The binder covered a largely hydrophobic surface on polynucleotide kinase from Rhodococcus, formed by two strands and the helices and loops around them. The binder, a 64-residue miniprotein, ran its own C-terminal strand between those strands, while its helical body lay against a neighbouring patch of histidines and arginines.

Target sequence: MGEDTVSPAVEAAVRAFAAAPDRAAIVLLSGRDGVCRPETEEWLARHDIPYDELYMRPAGDNRKDSIVKAELFDRHIRHRYRIIAVLDDRDQVVHMWRRMGLVCFQVAEGDF

Starting binder: QYPRTPDELLAAMDLLDPEDLDPEQRAAYDEYLRYKRGEGSIEALRAAFAEGLWRPAFIVSDLV

Backbone model:
């Protein structure tokens, strides 16, 4: 139930961001194993999700979610963008974003 | 996060991987290369960074 609520609301927010005049870039991060990249891209295309970039956990990388996402951010995003906000739900990762000095909208309960 | 001094600006641009850059971001990177050759000004570089690389973005985690 909460997952359905979060997913439709986050999807709606992404569509609103994409529809804005002079809209900001939309960068997706996924903690799913990068082996799933083709399936993920297919799902995004099938649902017509407006996004500019997608970064995923490297294939076979089993480190904590916050570690992986911090590394993806540092390598590909930090120096290329001014981050307006991050949408995330998991407490561990939300705390990581805020410790970096980023505004994070926690979009659901994240104690997992 | 914004590089506040010229040295911080150059250090941030040194970390860029040009293979990650789209054409607008690449144009900013090209101004950085010009500056390193002594052909630009720090003001031109800062403007190029702000226009091409300090662009606004949202990060959306685990939508999928």
């Amino acid at each position: 139930m909460g997952e359905d609520t979060v997913s439709p609301a986050v999807e709606a927010a992404v569509r609103a961001f994409a529809a804005a005049p002079d809209r900001a870039a939309i960068v997706l991060l996924s903690g799913r194993d990068g082996v799933c990249r083709p399936e993920t891209e297919e799902w995004l295309a099938r649902h017509d999700i407006p996004y500019d970039e997608l970064y995923m956990r490297p294939a076979g990388d089993n480190r904590k979610d916050s570690i992986v996402k911090a590394e993806l951010f540092d390598r590909h995003i930090r120096h290329r963008y001014r981050i307006i906000a991050v949408l995330d739900d998991r407490d561990q990762v939300v705390h990581m974003w805020r410790r970096m000095g980023l505004v994070c909208f926690q979009v659901a309960e994240g104690d997992f | 996060q914004y590089p506040r001094t010229p040295d911080e600006l150059l250090a941030a641009m040194d970390l860029l991987d040009p293979e990650d850059l789209d054409p607008e971001q690449r144009a900013a990177y090209d101004e950085y290369l010009r500056y390193k050759r002594g052909e630009g000004s720090i003001e031109a570089l800062r403007a190029a960074f702000a226009e091409g690389l300090w662009r606004p973005a949202f990060i959306v985690s685990d939508l999928v």

All structures and binding changes here were computed predictions, with nothing measured in the lab. Each trial was compared with the parent sequence, meaning the best design up to that point.

## Trial 1: position 1

The first swap was glutamine 1 to valine, at the binder's N-terminus, where glutamine hydrogen-bonded to target Arg78. Predicted binding after the swap was reduced. Valine found no steady contact, and binder Asp20 and Leu21 lost interactions with target His76 and Arg80, respectively. Removing the polar side chain may have loosened the whole patch.

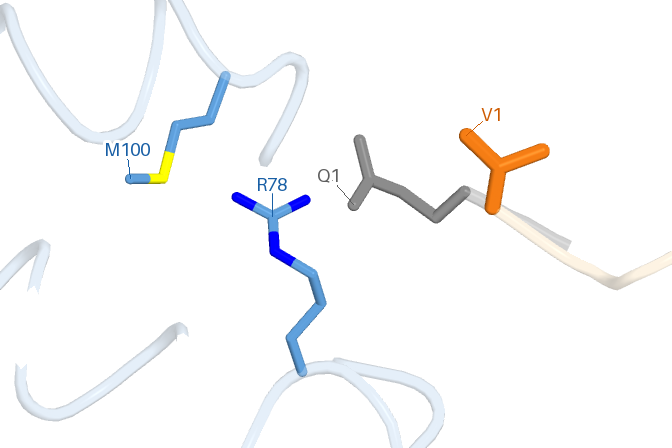
Glutamine 1 (gray) to valine (orange), with target Arg78 and Met100 in blue. Throughout, dashed lines are the polar contacts of just the one model drawn; a bond that most other predictions lack is treated as absent in the text.

## Trial 2: position 59

Isoleucine 59 to valine shortened a strand residue that lay against target Leu29, Phe73, Ile77, Ile83 and Val86. I'd call this a predicted winner, and it entered the parent sequence. Valine kept the backbone pairing but no longer reached Phe73 or Ile77, while binder Gln25 and Leu53 gained contacts with target Arg80. The smaller side chain may have let the binder seat more comfortably.

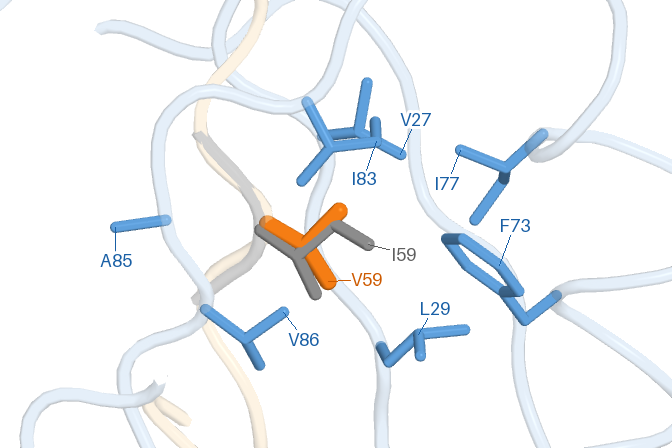
Isoleucine 59 to valine, with target Leu29, Phe73, Ile77, Ile83 and Val86.

## Trial 3: position 58

Phenylalanine 58 to leucine replaced a ring on the strand that touched target Phe17, Ala24, Ile84 and Ala85. Given this swap, the binder was predicted to bind about the same, so phenylalanine stayed. Leucine exchanged Ala24 and Ile84 for target Ile26 and Leu87, apparently an even trade of hydrophobic packing.

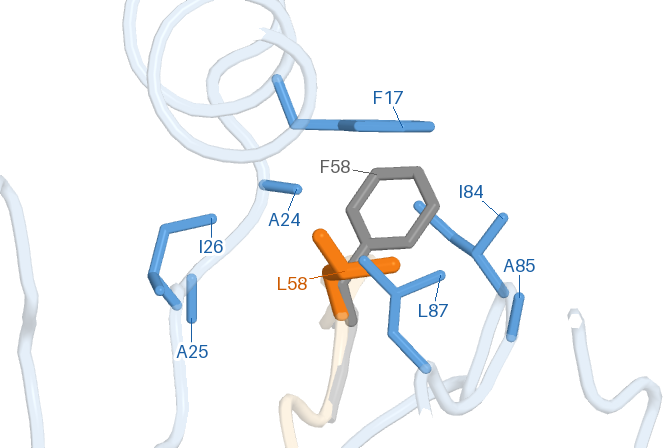
Phenylalanine 58 to leucine, among target Phe17, Ala24, Ile26, Ile84 and Leu87.

## Trial 4: position 61

Serine 61 to tryptophan came just beyond the strand, where serine hydrogen-bonded to target Lys69 and Asp88. We'd expect this variant to bind more weakly than the parent sequence. The ring spread across target Leu29, Leu72 and Trp97, among others, but the side-chain hydrogen bonds disappeared. Added packing probably could not make up for leaving charged groups without their polar partner.

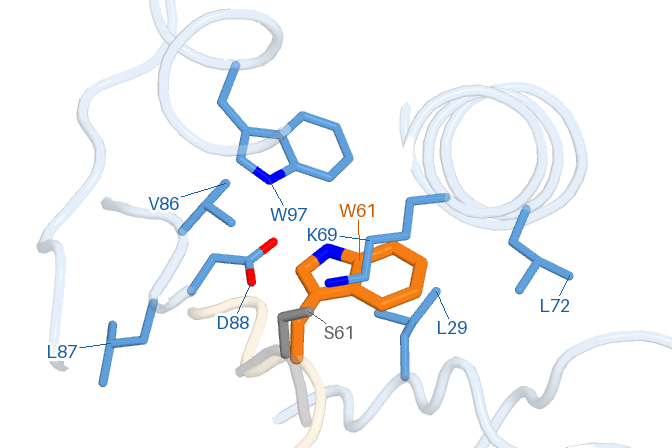
Serine 61 to tryptophan, with target Leu29, Lys69, Leu72, Asp88 and Trp97.

## Trial 5: position 54

Tryptophan 54 to tyrosine altered the loop leading into the strand, where tryptophan rested on target Arg82. My read of the prediction was a large loss in affinity. Tyrosine touched both target Tyr81 and Arg82, but binder Asp20 and Gln25 lost some of their hold on target Arg80. The larger indole may have helped position the binder's helical body.

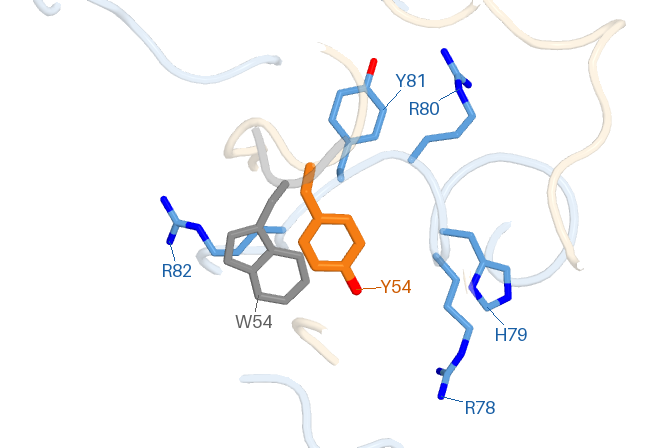
Tryptophan 54 to tyrosine, beside target Arg80, Tyr81 and Arg82.

## Trial 6: positions 25 and 62

This trial paired glutamine 25 to tyrosine with aspartate 62 to leucine. Gln25, in the binder's second helix, hydrogen-bonded to target Arg80. Asp62, in its tail, bonded to the backbone of target Leu29 and Gly31 and formed a salt bridge with Lys69, but sat near the target's Asp65, Asp88 and Asp89.

The pair seemed to hurt modelled binding. Tyrosine made no lasting contact, and leucine traded the polar bonds for packing that included target Val10, Leu87 and Val107. Either set of lost bonds could have been responsible.

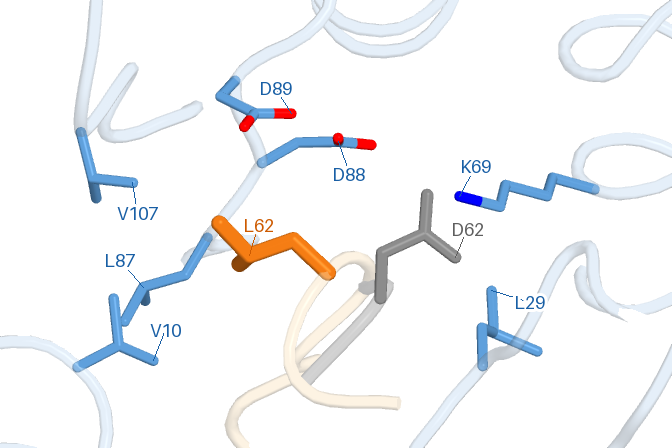
Aspartate 62 to leucine, with target Val10, Lys69, Leu87, Asp88 and Val107.

## Trial 7: positions 54 and 62

Tryptophan 54 to tyrosine returned alongside aspartate 62 to alanine, changing the ring on target Arg82 and the partner of target Lys69. Computed binding was reduced. Tyrosine again touched target Tyr81 and Arg82, and alanine rested on target Asp88. The loss was smaller than with tyrosine alone, suggesting that removing a negative charge near the target's aspartates offset some of the damage.

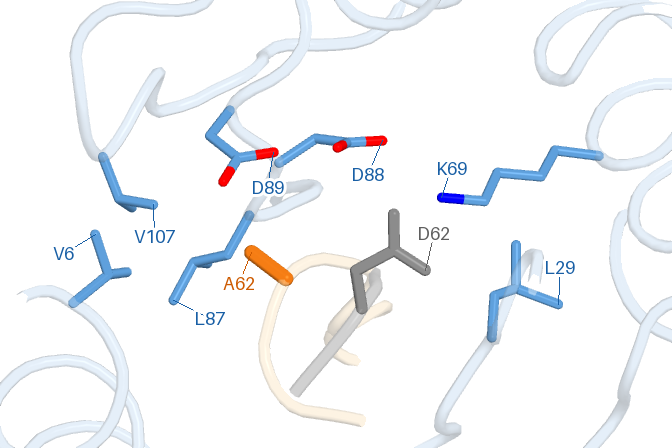
Aspartate 62 to alanine, with target Lys69, Asp88 and Asp89.

## Trial 8: positions 59 and 64

Valine 59 to methionine came with valine 64 to asparagine. The former valine touched target Leu29, Ile83 and Val86, and the latter, ending the binder, touched target Thr40, Trp43 and Leu44. I'd call the combination a loser for predicted binding. Methionine extended to target Phe73, Ile77 and Trp97, while asparagine retained only Trp43. Crowding around the strand, lost hydrophobic contact at the tail, or both could explain it.

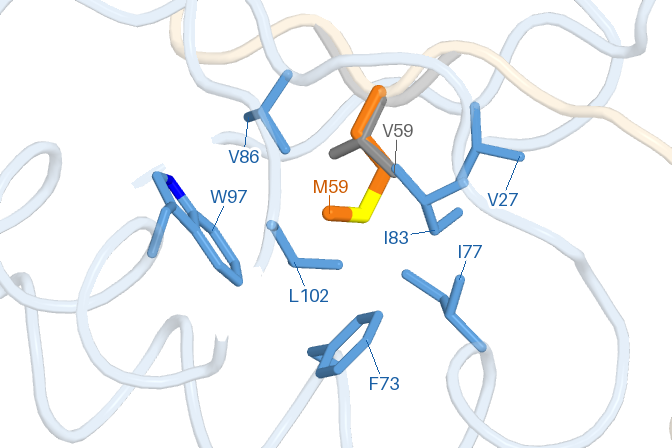
Valine 59 to methionine, among target Phe73, Ile77, Ile83, Val86 and Trp97.

## Trial 9: position 53

Leucine 53 to phenylalanine changed a residue in the third helix that leaned on target Arg80 and shared a backbone hydrogen bond with target Tyr81. With this swap, the binder was predicted to bind worse. Phenylalanine only grazed target His79 and Arg80, and the backbone bond was gone. The rigid ring probably fitted poorly in leucine's place.

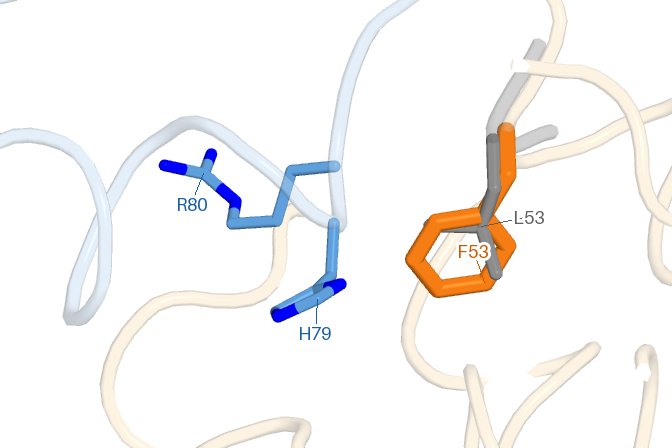
Leucine 53 to phenylalanine, beside target His79 and Arg80.

## Trial 10: position 55

Arginine 55 to methionine removed a charge from a loop residue whose backbone bonded to that of target Arg82. We'd expect weaker binding than the parent sequence's. Methionine kept that bond and added packing on target Tyr81, but binder Gln25 and Leu53 lost contacts with target Arg80. Those indirect losses may have outweighed the local gain.

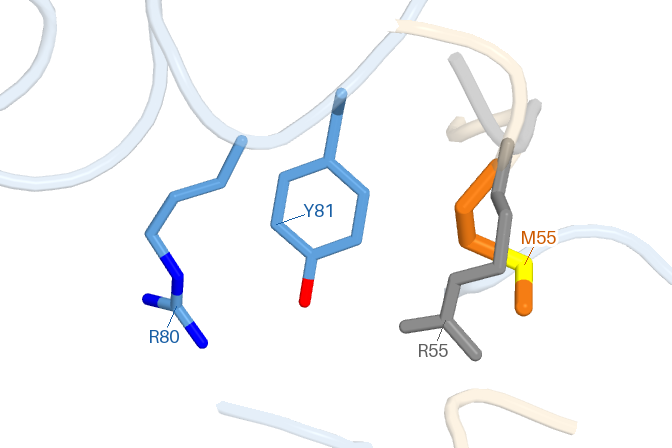
Arginine 55 to methionine, with target Arg80 and Tyr81.

## Trial 11: position 54

Tryptophan 54 to phenylalanine put another aromatic residue in the loop position over target Arg82. I read the prediction as a large drop in affinity. Phenylalanine merely brushed the target from His79 to Arg82, and binder Leu53 came off target Arg80. As with tyrosine, a single ring seemed unable to replace the broader indole.

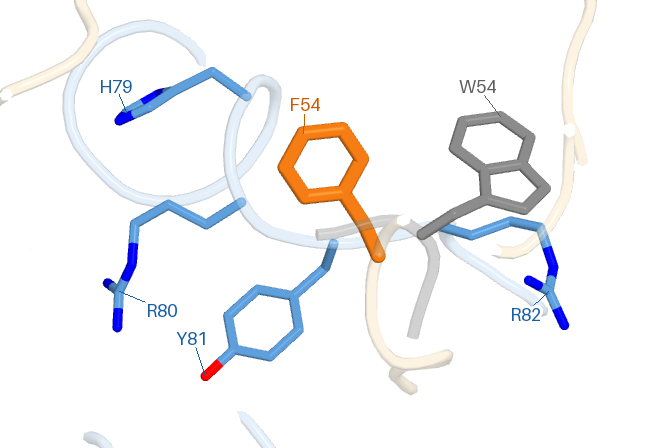
Tryptophan 54 to phenylalanine, with target His79, Arg80, Tyr81 and Arg82.

## Trial 12: position 15

Leucine 15 to methionine changed the first helix where it met target His79. The swap seemed to help computed binding and joined Val59 in the parent sequence. Methionine touched the same histidine, so the contacts did not explain the gain. Its longer, flexible side chain may have settled better against the ring.

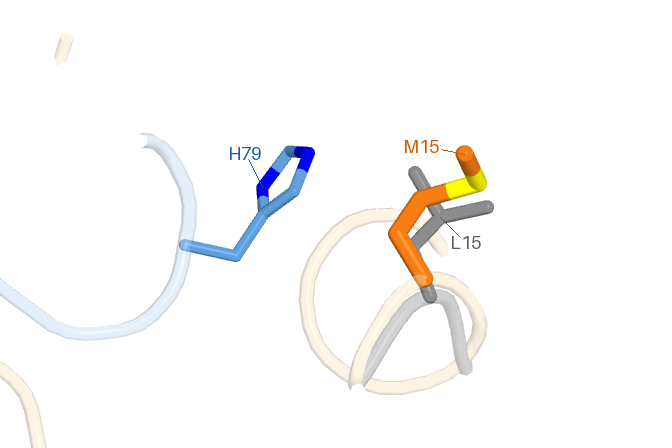
Leucine 15 to methionine, beside target His79.

## Trial 13: position 53

Leucine 53 to methionine revisited the helix residue that met target Arg80 and the backbone of target Tyr81. Binding after this swap was predicted to fall. Methionine preserved both interactions, leaving no visible cause. Taken with the phenylalanine result, this suggested a preference for leucine's compact, branched shape.

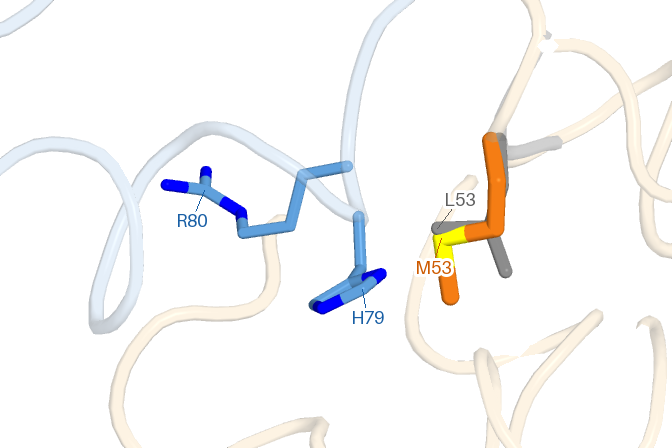
Leucine 53 to methionine, with target His79 and Arg80.

## Trial 14: position 20

Aspartate 20 to leucine replaced a loop residue that hydrogen-bonded to target His76 and lay against target Arg80. I'd call it a loser for modelled binding. Leucine touched target Arg75 and His76 but could not hydrogen-bond to the histidine, and binder Leu53 lost its backbone bond to target Tyr81. An acidic side chain probably suited this basic patch better.

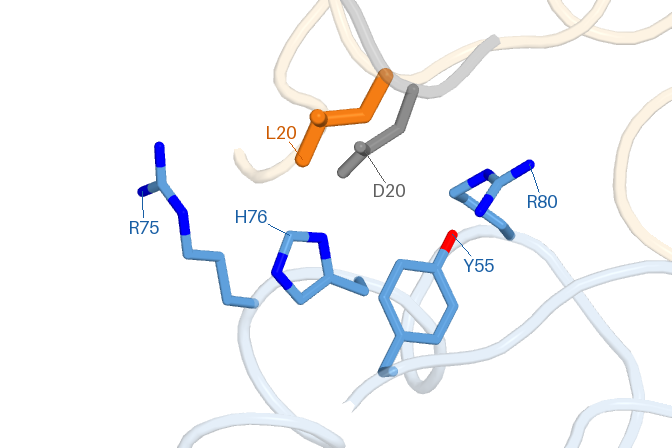
Aspartate 20 to leucine, with target Arg75, His76 and Arg80.

## Trial 15: position 56

Proline 56 to leucine altered the start of the strand, where proline nestled against target Ala24 and Ile84. Given leucine, the binder was expected to bind far worse. The backbone bond to target Ala25 survived, but the side chain left Ala24 for target Arg82. Proline's small ring may have both fitted the site and restrained the backbone at the strand's entrance.

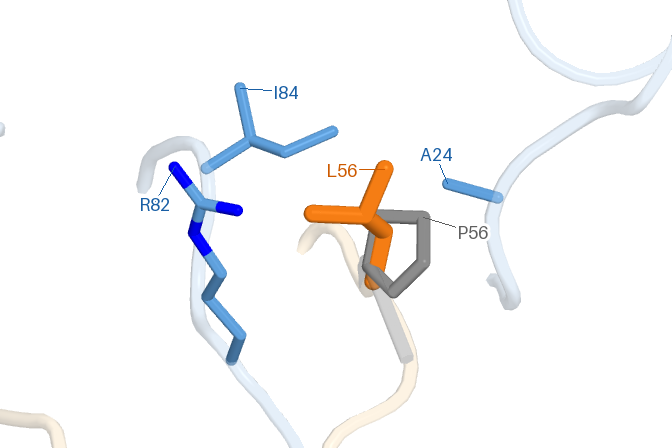
Proline 56 to leucine, among target Ala24, Arg82 and Ile84.

## Trial 16: position 59

Valine 59 to phenylalanine enlarged the strand residue facing target Leu29, Ile83 and Val86. We'd expect this variant to bind much more weakly than the parent sequence. The ring kept those neighbours and added target Val27, Phe73, Ile77 and Trp97. Since isoleucine also trailed valine, the likeliest reading was a tight pocket in which extra contacts meant crowding.

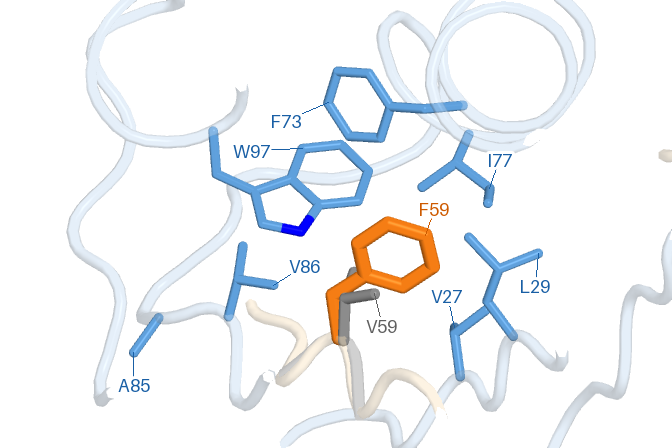
Valine 59 to phenylalanine, among target Val27, Leu29, Phe73, Ile77 and Trp97.

## Trial 17: positions 15 and 55

Methionine 15 to isoleucine and arginine 55 to lysine changed the residues meeting target His79 and the backbone of target Arg82, respectively. My read was a large predicted loss in affinity. Both contacts persisted and offered no explanation. Isoleucine generally suits helices less well than methionine, but neither swap was tried alone, so the blame could not be assigned.

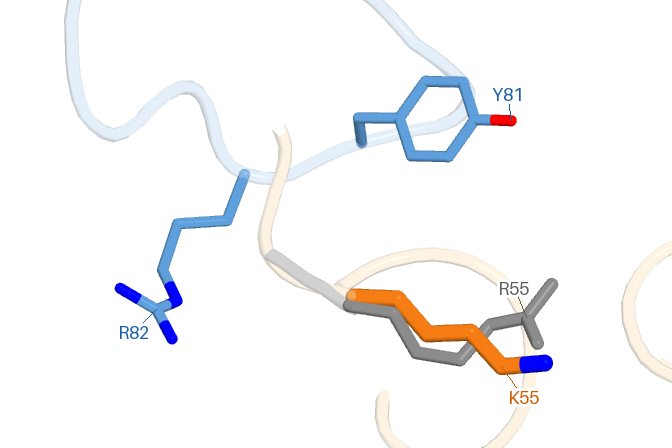
Arginine 55 to lysine, beside target Tyr81 and Arg82.

## Trial 18: positions 58 and 62

Phenylalanine 58 to leucine was combined with aspartate 62 to asparagine. The ring had touched target Phe17, Ala24, Ile84 and Ala85, while the aspartate paired with target Lys69 amid the target's acidic residues. Together the swaps seemed to help predicted binding, and both were kept.

Leucine again reached target Ile26 and Leu87. Asparagine gave up the salt bridge and backbone bonds, but lay against target Asp88 and hydrogen-bonded to target Asp89. Relief of charge repulsion was a plausible reason, since leucine alone had been neutral in an earlier parent sequence, though asparagine was never tried by itself.

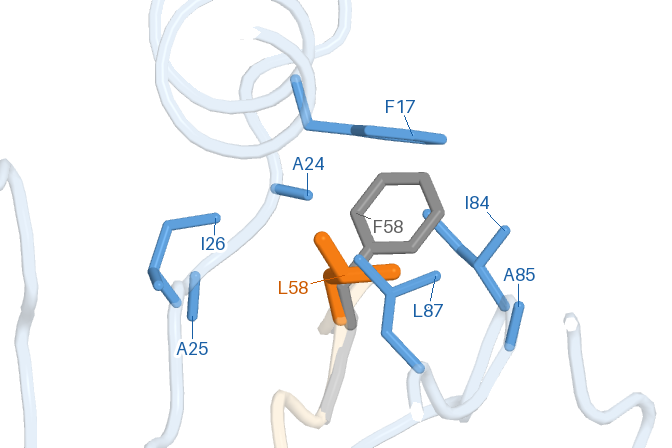
Phenylalanine 58 to leucine, with target Phe17, Ile26, Ala85 and Leu87.

## The design and its interface

The best design carried leucine 15 to methionine, phenylalanine 58 to leucine, isoleucine 59 to valine and aspartate 62 to asparagine. It was predicted to bind far better than the starting binder, with a confidently modelled interface.

Final binder: QYPRTPDELLAAMDMLDPEDLDPEQRAAYDEYLRYKRGEGSIEALRAAFAEGLWRPALVVSNLV

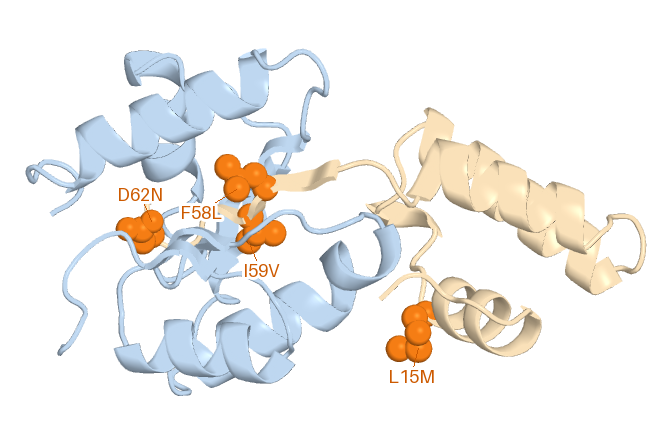
The whole final complex, with the target pale blue, the binder pale orange and side chains that differ from the start as orange spheres.

The predictions favored a binder strand, residues 56 to 60, hydrogen-bonded to the target's backbone on both sides. It did best with proline at 56, leucine or phenylalanine at 58, and a small valine at 59. In the binder's tail, they favored serine at 61 for target Lys69 and Asp88. Paired swaps gave less certain support for a neutral, polar residue at 62 and a hydrophobic one at 64.

Along target His76 to Arg82, the predictions favored the binder's polar Gln1 and Asp20, and possibly Gln25, together with Met15, Leu53, Arg55 and especially Trp54. They argued most strongly against a smaller ring at binder position 54, leucine in place of proline at 56, and an aromatic ring at 59. They also disfavored trading the hydrogen bonds at 1, 20 or 61 for hydrophobic side chains, even where the replacement touched more of the target.